# Fitting a Helical Minibinder to Peptidase M52

The binder covered a surface of the Streptomycetaceae peptidase M52 made up of a helix with both greasy and charged side chains, a neighbouring acidic stretch, and several flanking loops. It was a 73-residue minibinder that laid two helices across this site.

Target sequence: MAVAARIVVIGVGNDFRHDDGVGWAVITRLAERAISRPLPPGIVLETCDGDPGRLLGLWENAELAVVVDAAHAEPPRPGRIHRLSLGGAQWRQAGATSSHGLGLGEAIELSRVLDRLPGHLVVYAVEGADRSLGAGLSDPVAAQVDALALSVEGDIARHRSDTARGPREDAP

Starting binder: MSPEELLEDFERRQEEFRKRLRELIEEIRENPEKREELKREAEELLRDFRRAYKRFKRRFKEAKRREKRRRRR

Every structure and effect described here came from prediction, and real binding may differ. Each variant was built on the baseline, the best design up to that point, and compared with it. Target residues are always labelled as such, and all others belong to the binder.

## 1. L7W, L21D, R22Y and K39Y

This variant's affinity probably sank far below the baseline's. No reliable complex emerged, so only the old contacts offered clues. L7 had rested on target F16, R17 and L133, and K39 on target L114. L21D put a charge where leucine had met target L110, while R22Y removed a salt bridge to target E106. Any of these could have contributed.

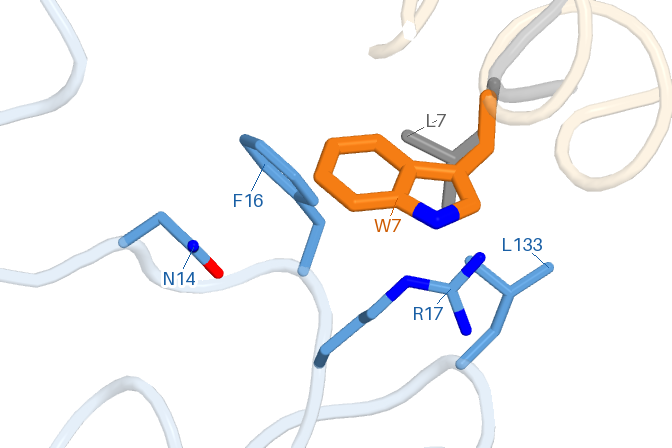
L7W overlaid on the earlier pose near target F16, R17 and L133, with the old side chain gray, the new one orange and target residues blue. Each close-up shows one of several predicted models, with close polar atoms joined by dashes; only those that persist from model to model count as bonds in the text.

## 2. R13L, E36R and F49M

Upon these substitutions, the complex was predicted to form about as readily, and the baseline stayed. Positions 13 and 36 made no lasting target contact before or after. Methionine took over F49's contact with target P52, suggesting that either nonpolar side chain could serve, although F17 lost touch with that proline.

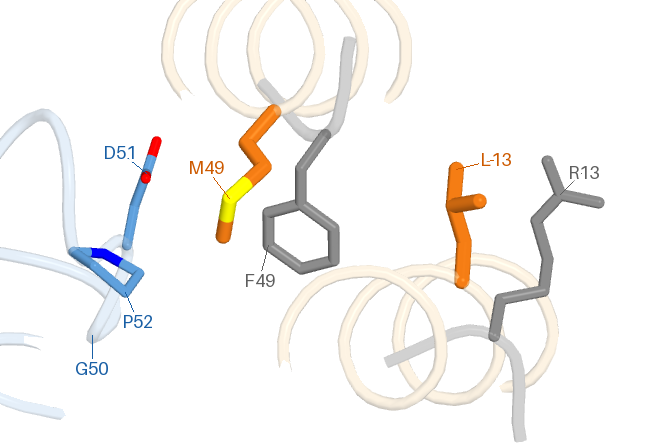
F49M and R13L, shown with target G50, D51 and P52.

## 3. R22H, I25L, R29L and A42Y

With these in place, the modelled binder greatly underperformed the baseline. Its position on the target became uncertain. R22 and R29 had paired with target E106 and E109, and I25 had nestled against target E109, L110 and V113. A42 had only grazed target L110, so tyrosine may have crowded it, but no single cause could be isolated.

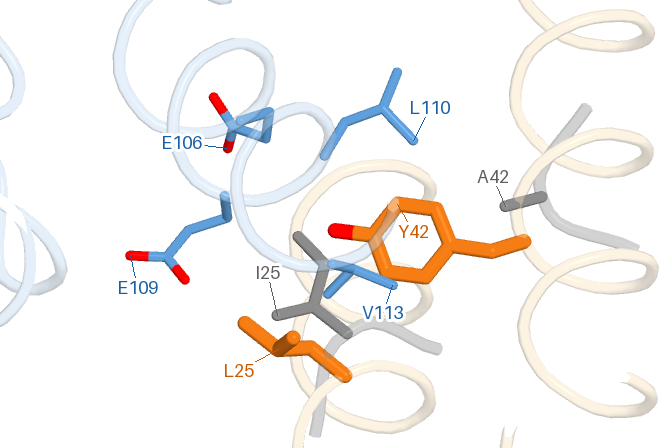
I25L and A42Y beside target E106, E109, L110 and V113.

## 4. Y53R

The Y53R variant's affinity probably rose above the baseline's, and it became the new baseline. Tyrosine, in the second helix, had lain against target F16, D49 and G50. Arginine instead hydrogen-bonded to the backbone of target D49 and leaned on target D51. A flexible, positive side chain plausibly suited this acidic loop, though shedding the bulky ring may have mattered as much.

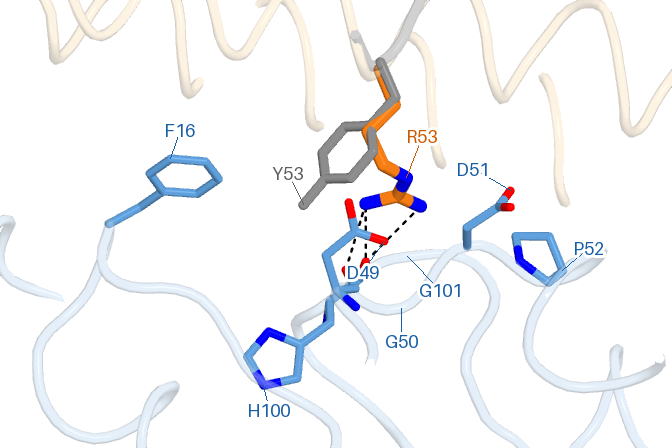
Y53R among target F16, D49, G50 and D51.

## 5. L7N, R35P and F60L

Upon these substitutions, the complex was expected to form far less readily. N7 only brushed target F16, R17 and L133, and L60 kept target F16 but lost target L133. P35 gave up arginine's hydrogen bond to the backbone of target V113, and proline can also distort a helix. Both ends of the interface were thus disturbed together.

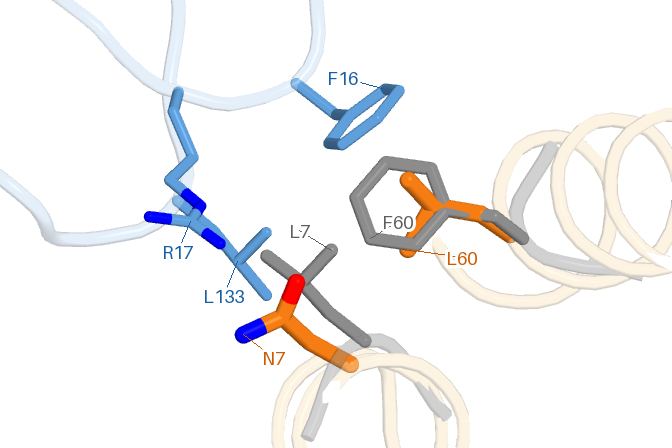
L7N and F60L near target F16, R17 and L133.

## 6. L7A

With L7A in place, the binder underperformed the baseline in the prediction. Alanine still touched target F16 but no longer reached target R17 or L133. This lone substitution suggested that the first helix needed leucine's longer nonpolar side chain to span these loops.

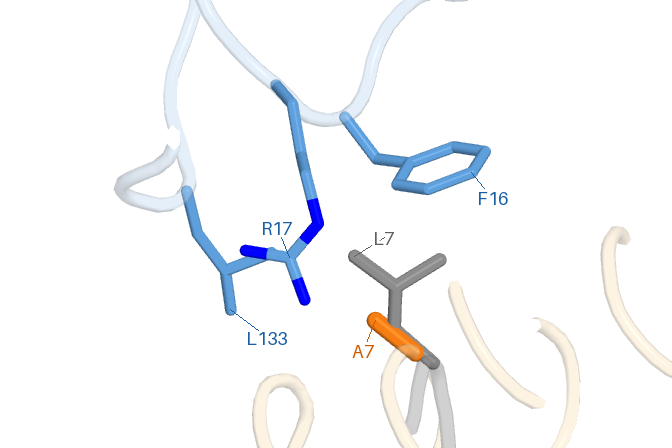
L7A facing target F16, R17 and L133.

## 7. Q14D, R29I and R53N

This variant's affinity probably stayed level with the baseline's, and it was not adopted. D14 lost glutamine's hydrogen bond to the backbone of target G101. I29 kept target V113, shedding both a salt bridge to target E109 and a possible repulsion from target R112. N53 hydrogen-bonded to target D49, and F49 gained contact with target D51. Gains and losses may have cancelled.

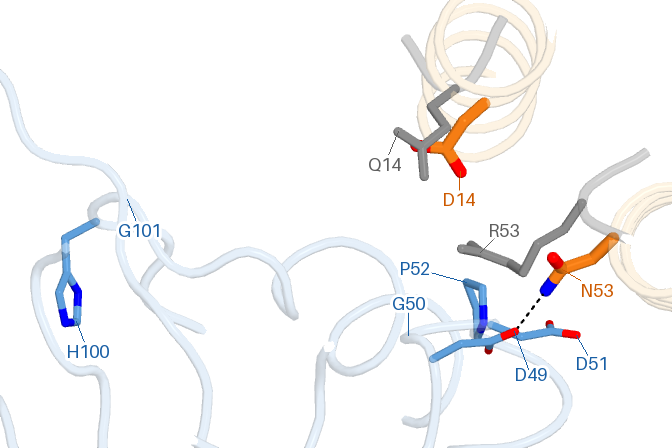
R53N and Q14D with target D49, D51 and G101.

## 8. L21M, R50Q and F56M

Upon these substitutions, the modelled complex formed far less readily. It had no dependable arrangement to inspect. Neutral glutamine could not reproduce R50's salt bridge to target D51, while flexible methionines replaced L21 against target L110 and F56 against target F16. Their separate effects remained unknown.

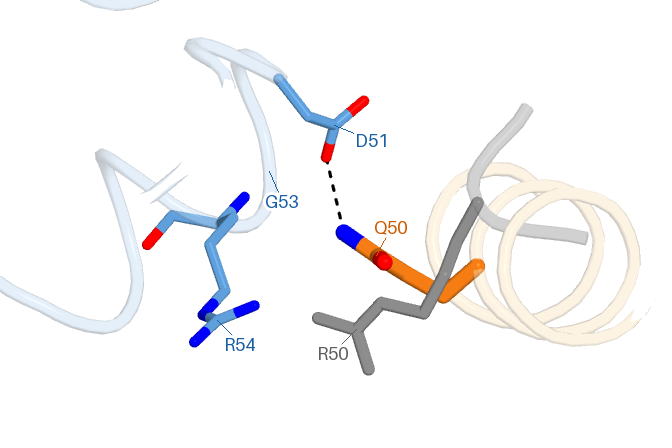
R50Q beside target D51, G53 and R54.

## 9. E4N, E36R, R53Y and K57M

With these in place, the binder was predicted to underperform the baseline. N4 retained little of E4's contact with target L133, and position 36 still had no steady partner. M57 lost lysine's salt bridge to target D49 and its contact with target F16. Y53 hydrogen-bonded to target D49, but restored a residue that had already fared worse than arginine.

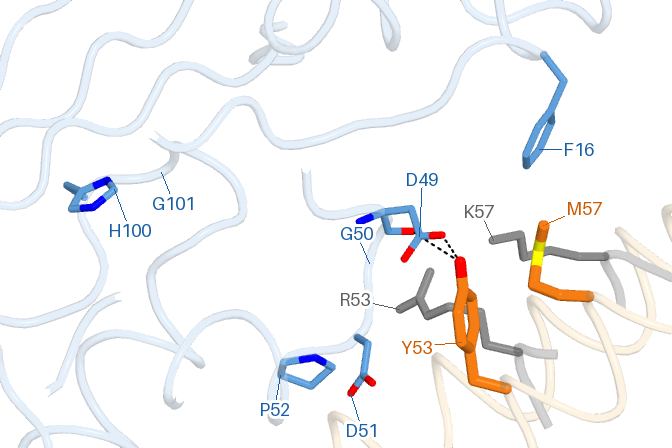
R53Y and K57M around target F16, D49 and D51.

## 10. R53I

The R53I variant's affinity probably matched the baseline's, so arginine stayed. Isoleucine kept contact with target D51 without the hydrogen bond to target D49. Elsewhere, F49 met target P52 and R18 stopped resting on target E106. Apparently neither charge nor hydrogen bonding was essential at position 53, so the earlier gain may have come from removing tyrosine.

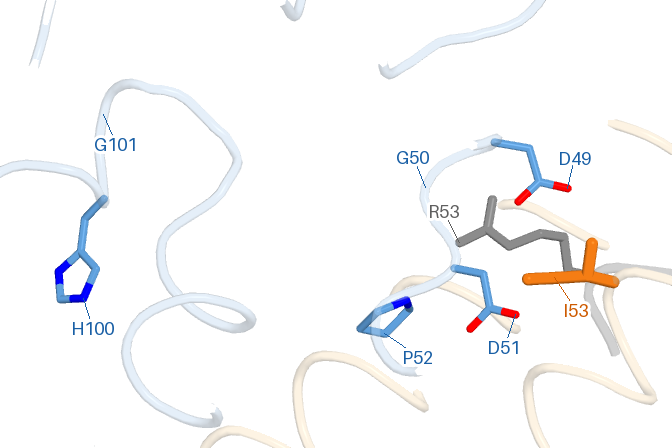
R53I next to target D49, G50, D51 and P52.

## 11. R50L

Upon R50L, the complex was computed to form far less readily. The binder could no longer be placed with confidence. Arginine had lain against target D51 and paired with its charge, whereas leucine offered a branched, greasy group to that carboxylate. The lost pairing, an awkward shape or both could have been responsible.

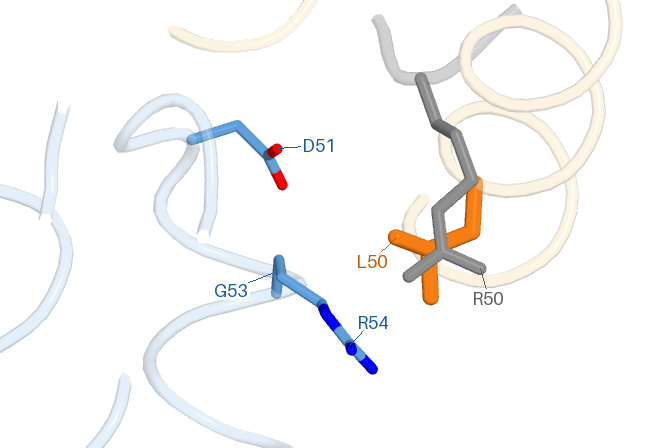
R50L near target D51, G53 and R54.

## 12. E4A, R18M and I28K

With these in place, the modelled binder fell far short of the baseline. No trustworthy binding geometry was found. A4 shortened a side chain that had touched target L133, M18 removed a charge paired with target E106, and K28 brought a charge to nonpolar target V113. Each was a plausible liability.

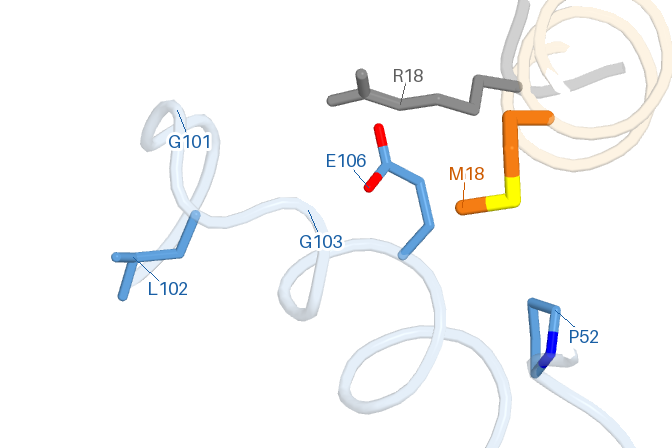
R18M with target P52, G103 and E106.

## 13. K39E, E43F and R50A

This variant's affinity probably exceeded the baseline's, and all three substitutions were carried forward. E43 had scarcely reached target R116, but F43 settled against target L56, L114 and R116, plausibly burying more greasy surface. E39 kept target L114 and added a salt bridge to target R116. R35 shifted its backbone hydrogen bond from target V113 to target L114.

A50 hardly touched target D51, so that salt bridge was dispensable in this setting. Leucine's earlier cost may therefore have involved its shape, or the absence of compensating changes.

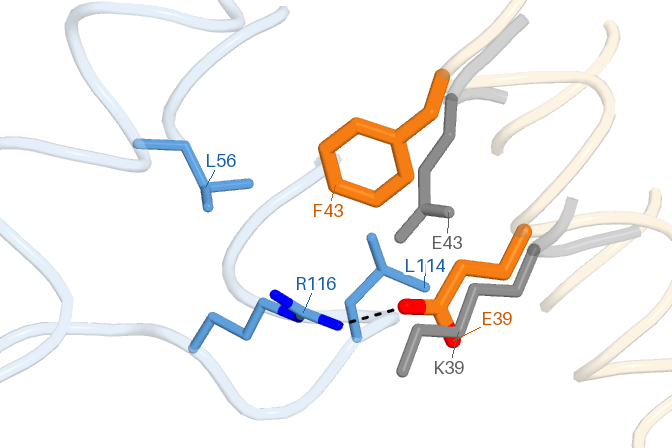
E43F and K39E beside target L56, L114 and R116.

## 14. E11D, I28L, E39K and F49M

Upon these substitutions, the complex was predicted to form more readily, giving a new baseline. L28 reached target L114 as well as target V113, and M49 touched target P52, where F49 no longer had a steady contact. D11 kept the salt bridge to target R17 but lost one to target R131. K39 traded its predecessor's salt bridge for a like charge near target R116, and R18 lost its charge pairing with target E106. Better nonpolar packing may have outweighed these costs.

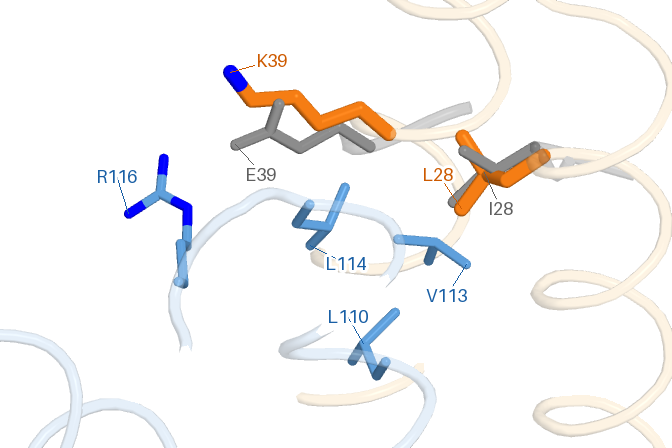
I28L and E39K by target V113, L114 and R116.

## 15. L7F, D11Q and R53E

With these in place, the binder was expected to underperform the baseline by a wide margin. F7 added contact with target F16, but Q11 lost the salt bridge to target R17. R53 had by now formed a salt bridge to target D49, whereas E53 set a negative charge beside target D49 and D51. Repulsion there was a likely contributor.

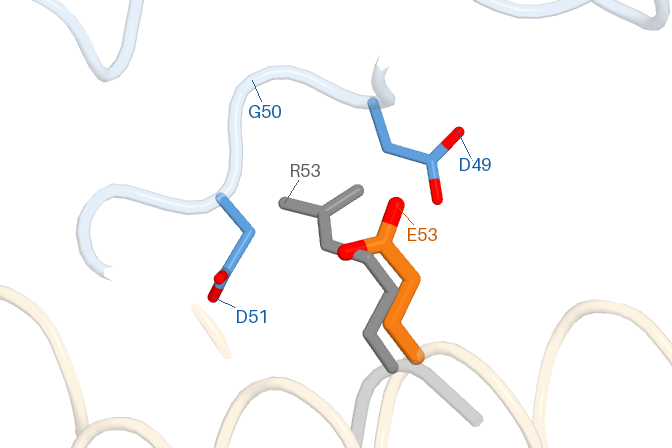
R53E facing target D49, G50 and D51.

## 16. L28R, M49G and A50V

This variant's affinity probably dropped far below the baseline's. R28 hydrogen-bonded to the backbone of target V113 but lost target L114, while R35 lost its own bond to that backbone. G49 left target P52 and may have loosened the helix. V50, like alanine, merely skimmed target D51, so its contacts explained little.

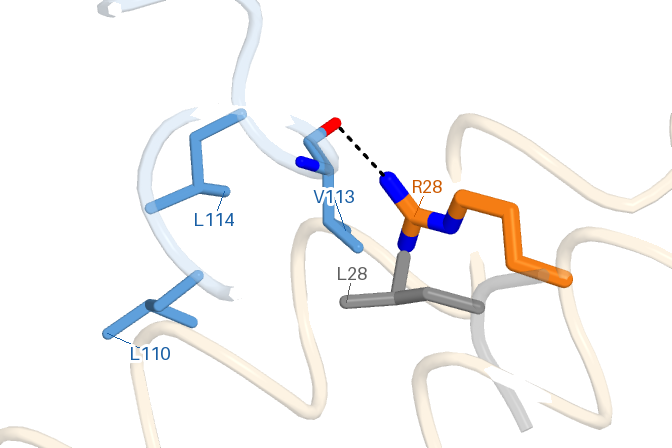
L28R near target L110, V113 and L114.

## 17. F43W, L46K and M49W

Upon these substitutions, the predicted complex formed far less readily. The model gave no convincing placement. L46 had sat against target P52, G53 and L110, a nonpolar setting where lysine's charge would be costly to bury. The tryptophans may also have been too large for the spaces beside target L114 and P52.

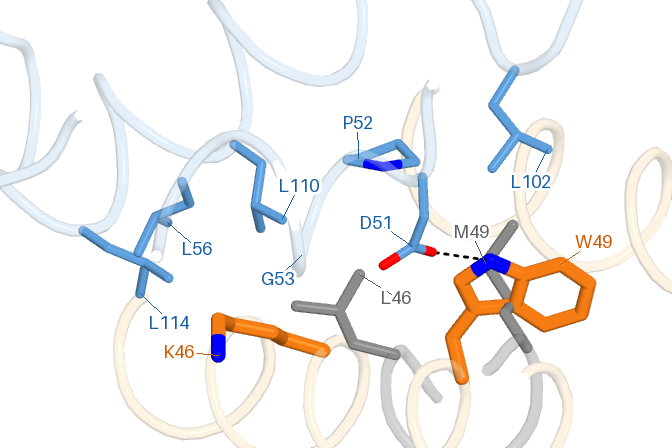
L46K and M49W among target P52, G53, L110 and L114.

## 18. R29K

With R29K in place, the modelled binder roughly matched the baseline, which was retained. Lysine reproduced arginine's salt bridge to target E109, its contact with target V113 and its proximity to positive target R112. Either long, basic side chain seemed adequate.

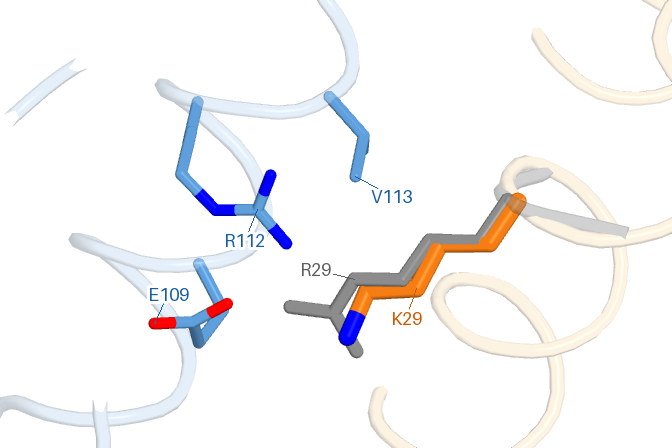
R29K with target E109, R112 and V113.

## What this target wants from a binder

The best design was variant 14, carrying E11D, I28L, E43F, F49M, R50A and Y53R relative to the start. It was predicted to bind far better than the starting design, with a confidently modelled interface.

Final binder: MSPEELLEDFDRRQEEFRKRLRELIEELRENPEKREELKREAFELLRDMARARKRFKRRFKEAKRREKRRRRR

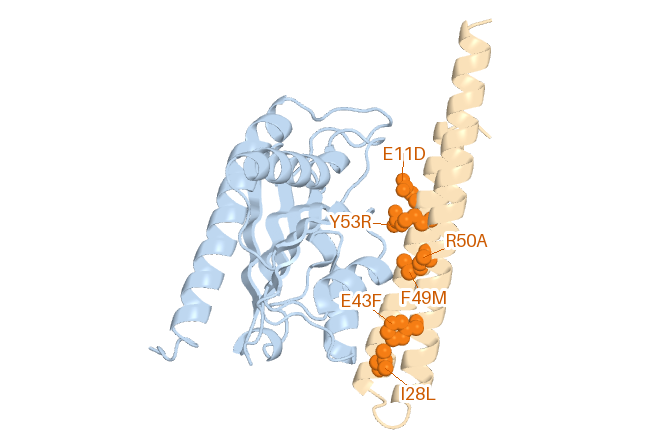
The final complex, with the target pale blue, the binder pale orange and side chains that differ from the start as orange spheres.

The predictions favored a nonpolar centre: L21, I25, L28, F43, L46 and M49 covering target P52, L110, V113 and L114. At one end, L7, F56 and F60 covered target F16 and L133, and shortening L7 to alanine was costly even alone.

Around this centre they favored complementary charges: an acid at position 11 for target R17, and basic residues at 22 for target E106, at 29 for target E109, and at 53 and 57 for target D49. R35 hydrogen-bonded to the backbone of target V113 and L114 and paired with target D115. Some pairings were negotiable, since position 53 accepted isoleucine and position 50 accepted alanine alongside other substitutions.

The predictions disfavored leucine at 50 and tyrosine at 53. They also argued against charges at 21, 28 or 46, an acid at 53, proline at 35 and glycine at 49, although those warnings rested on variants with several substitutions at once.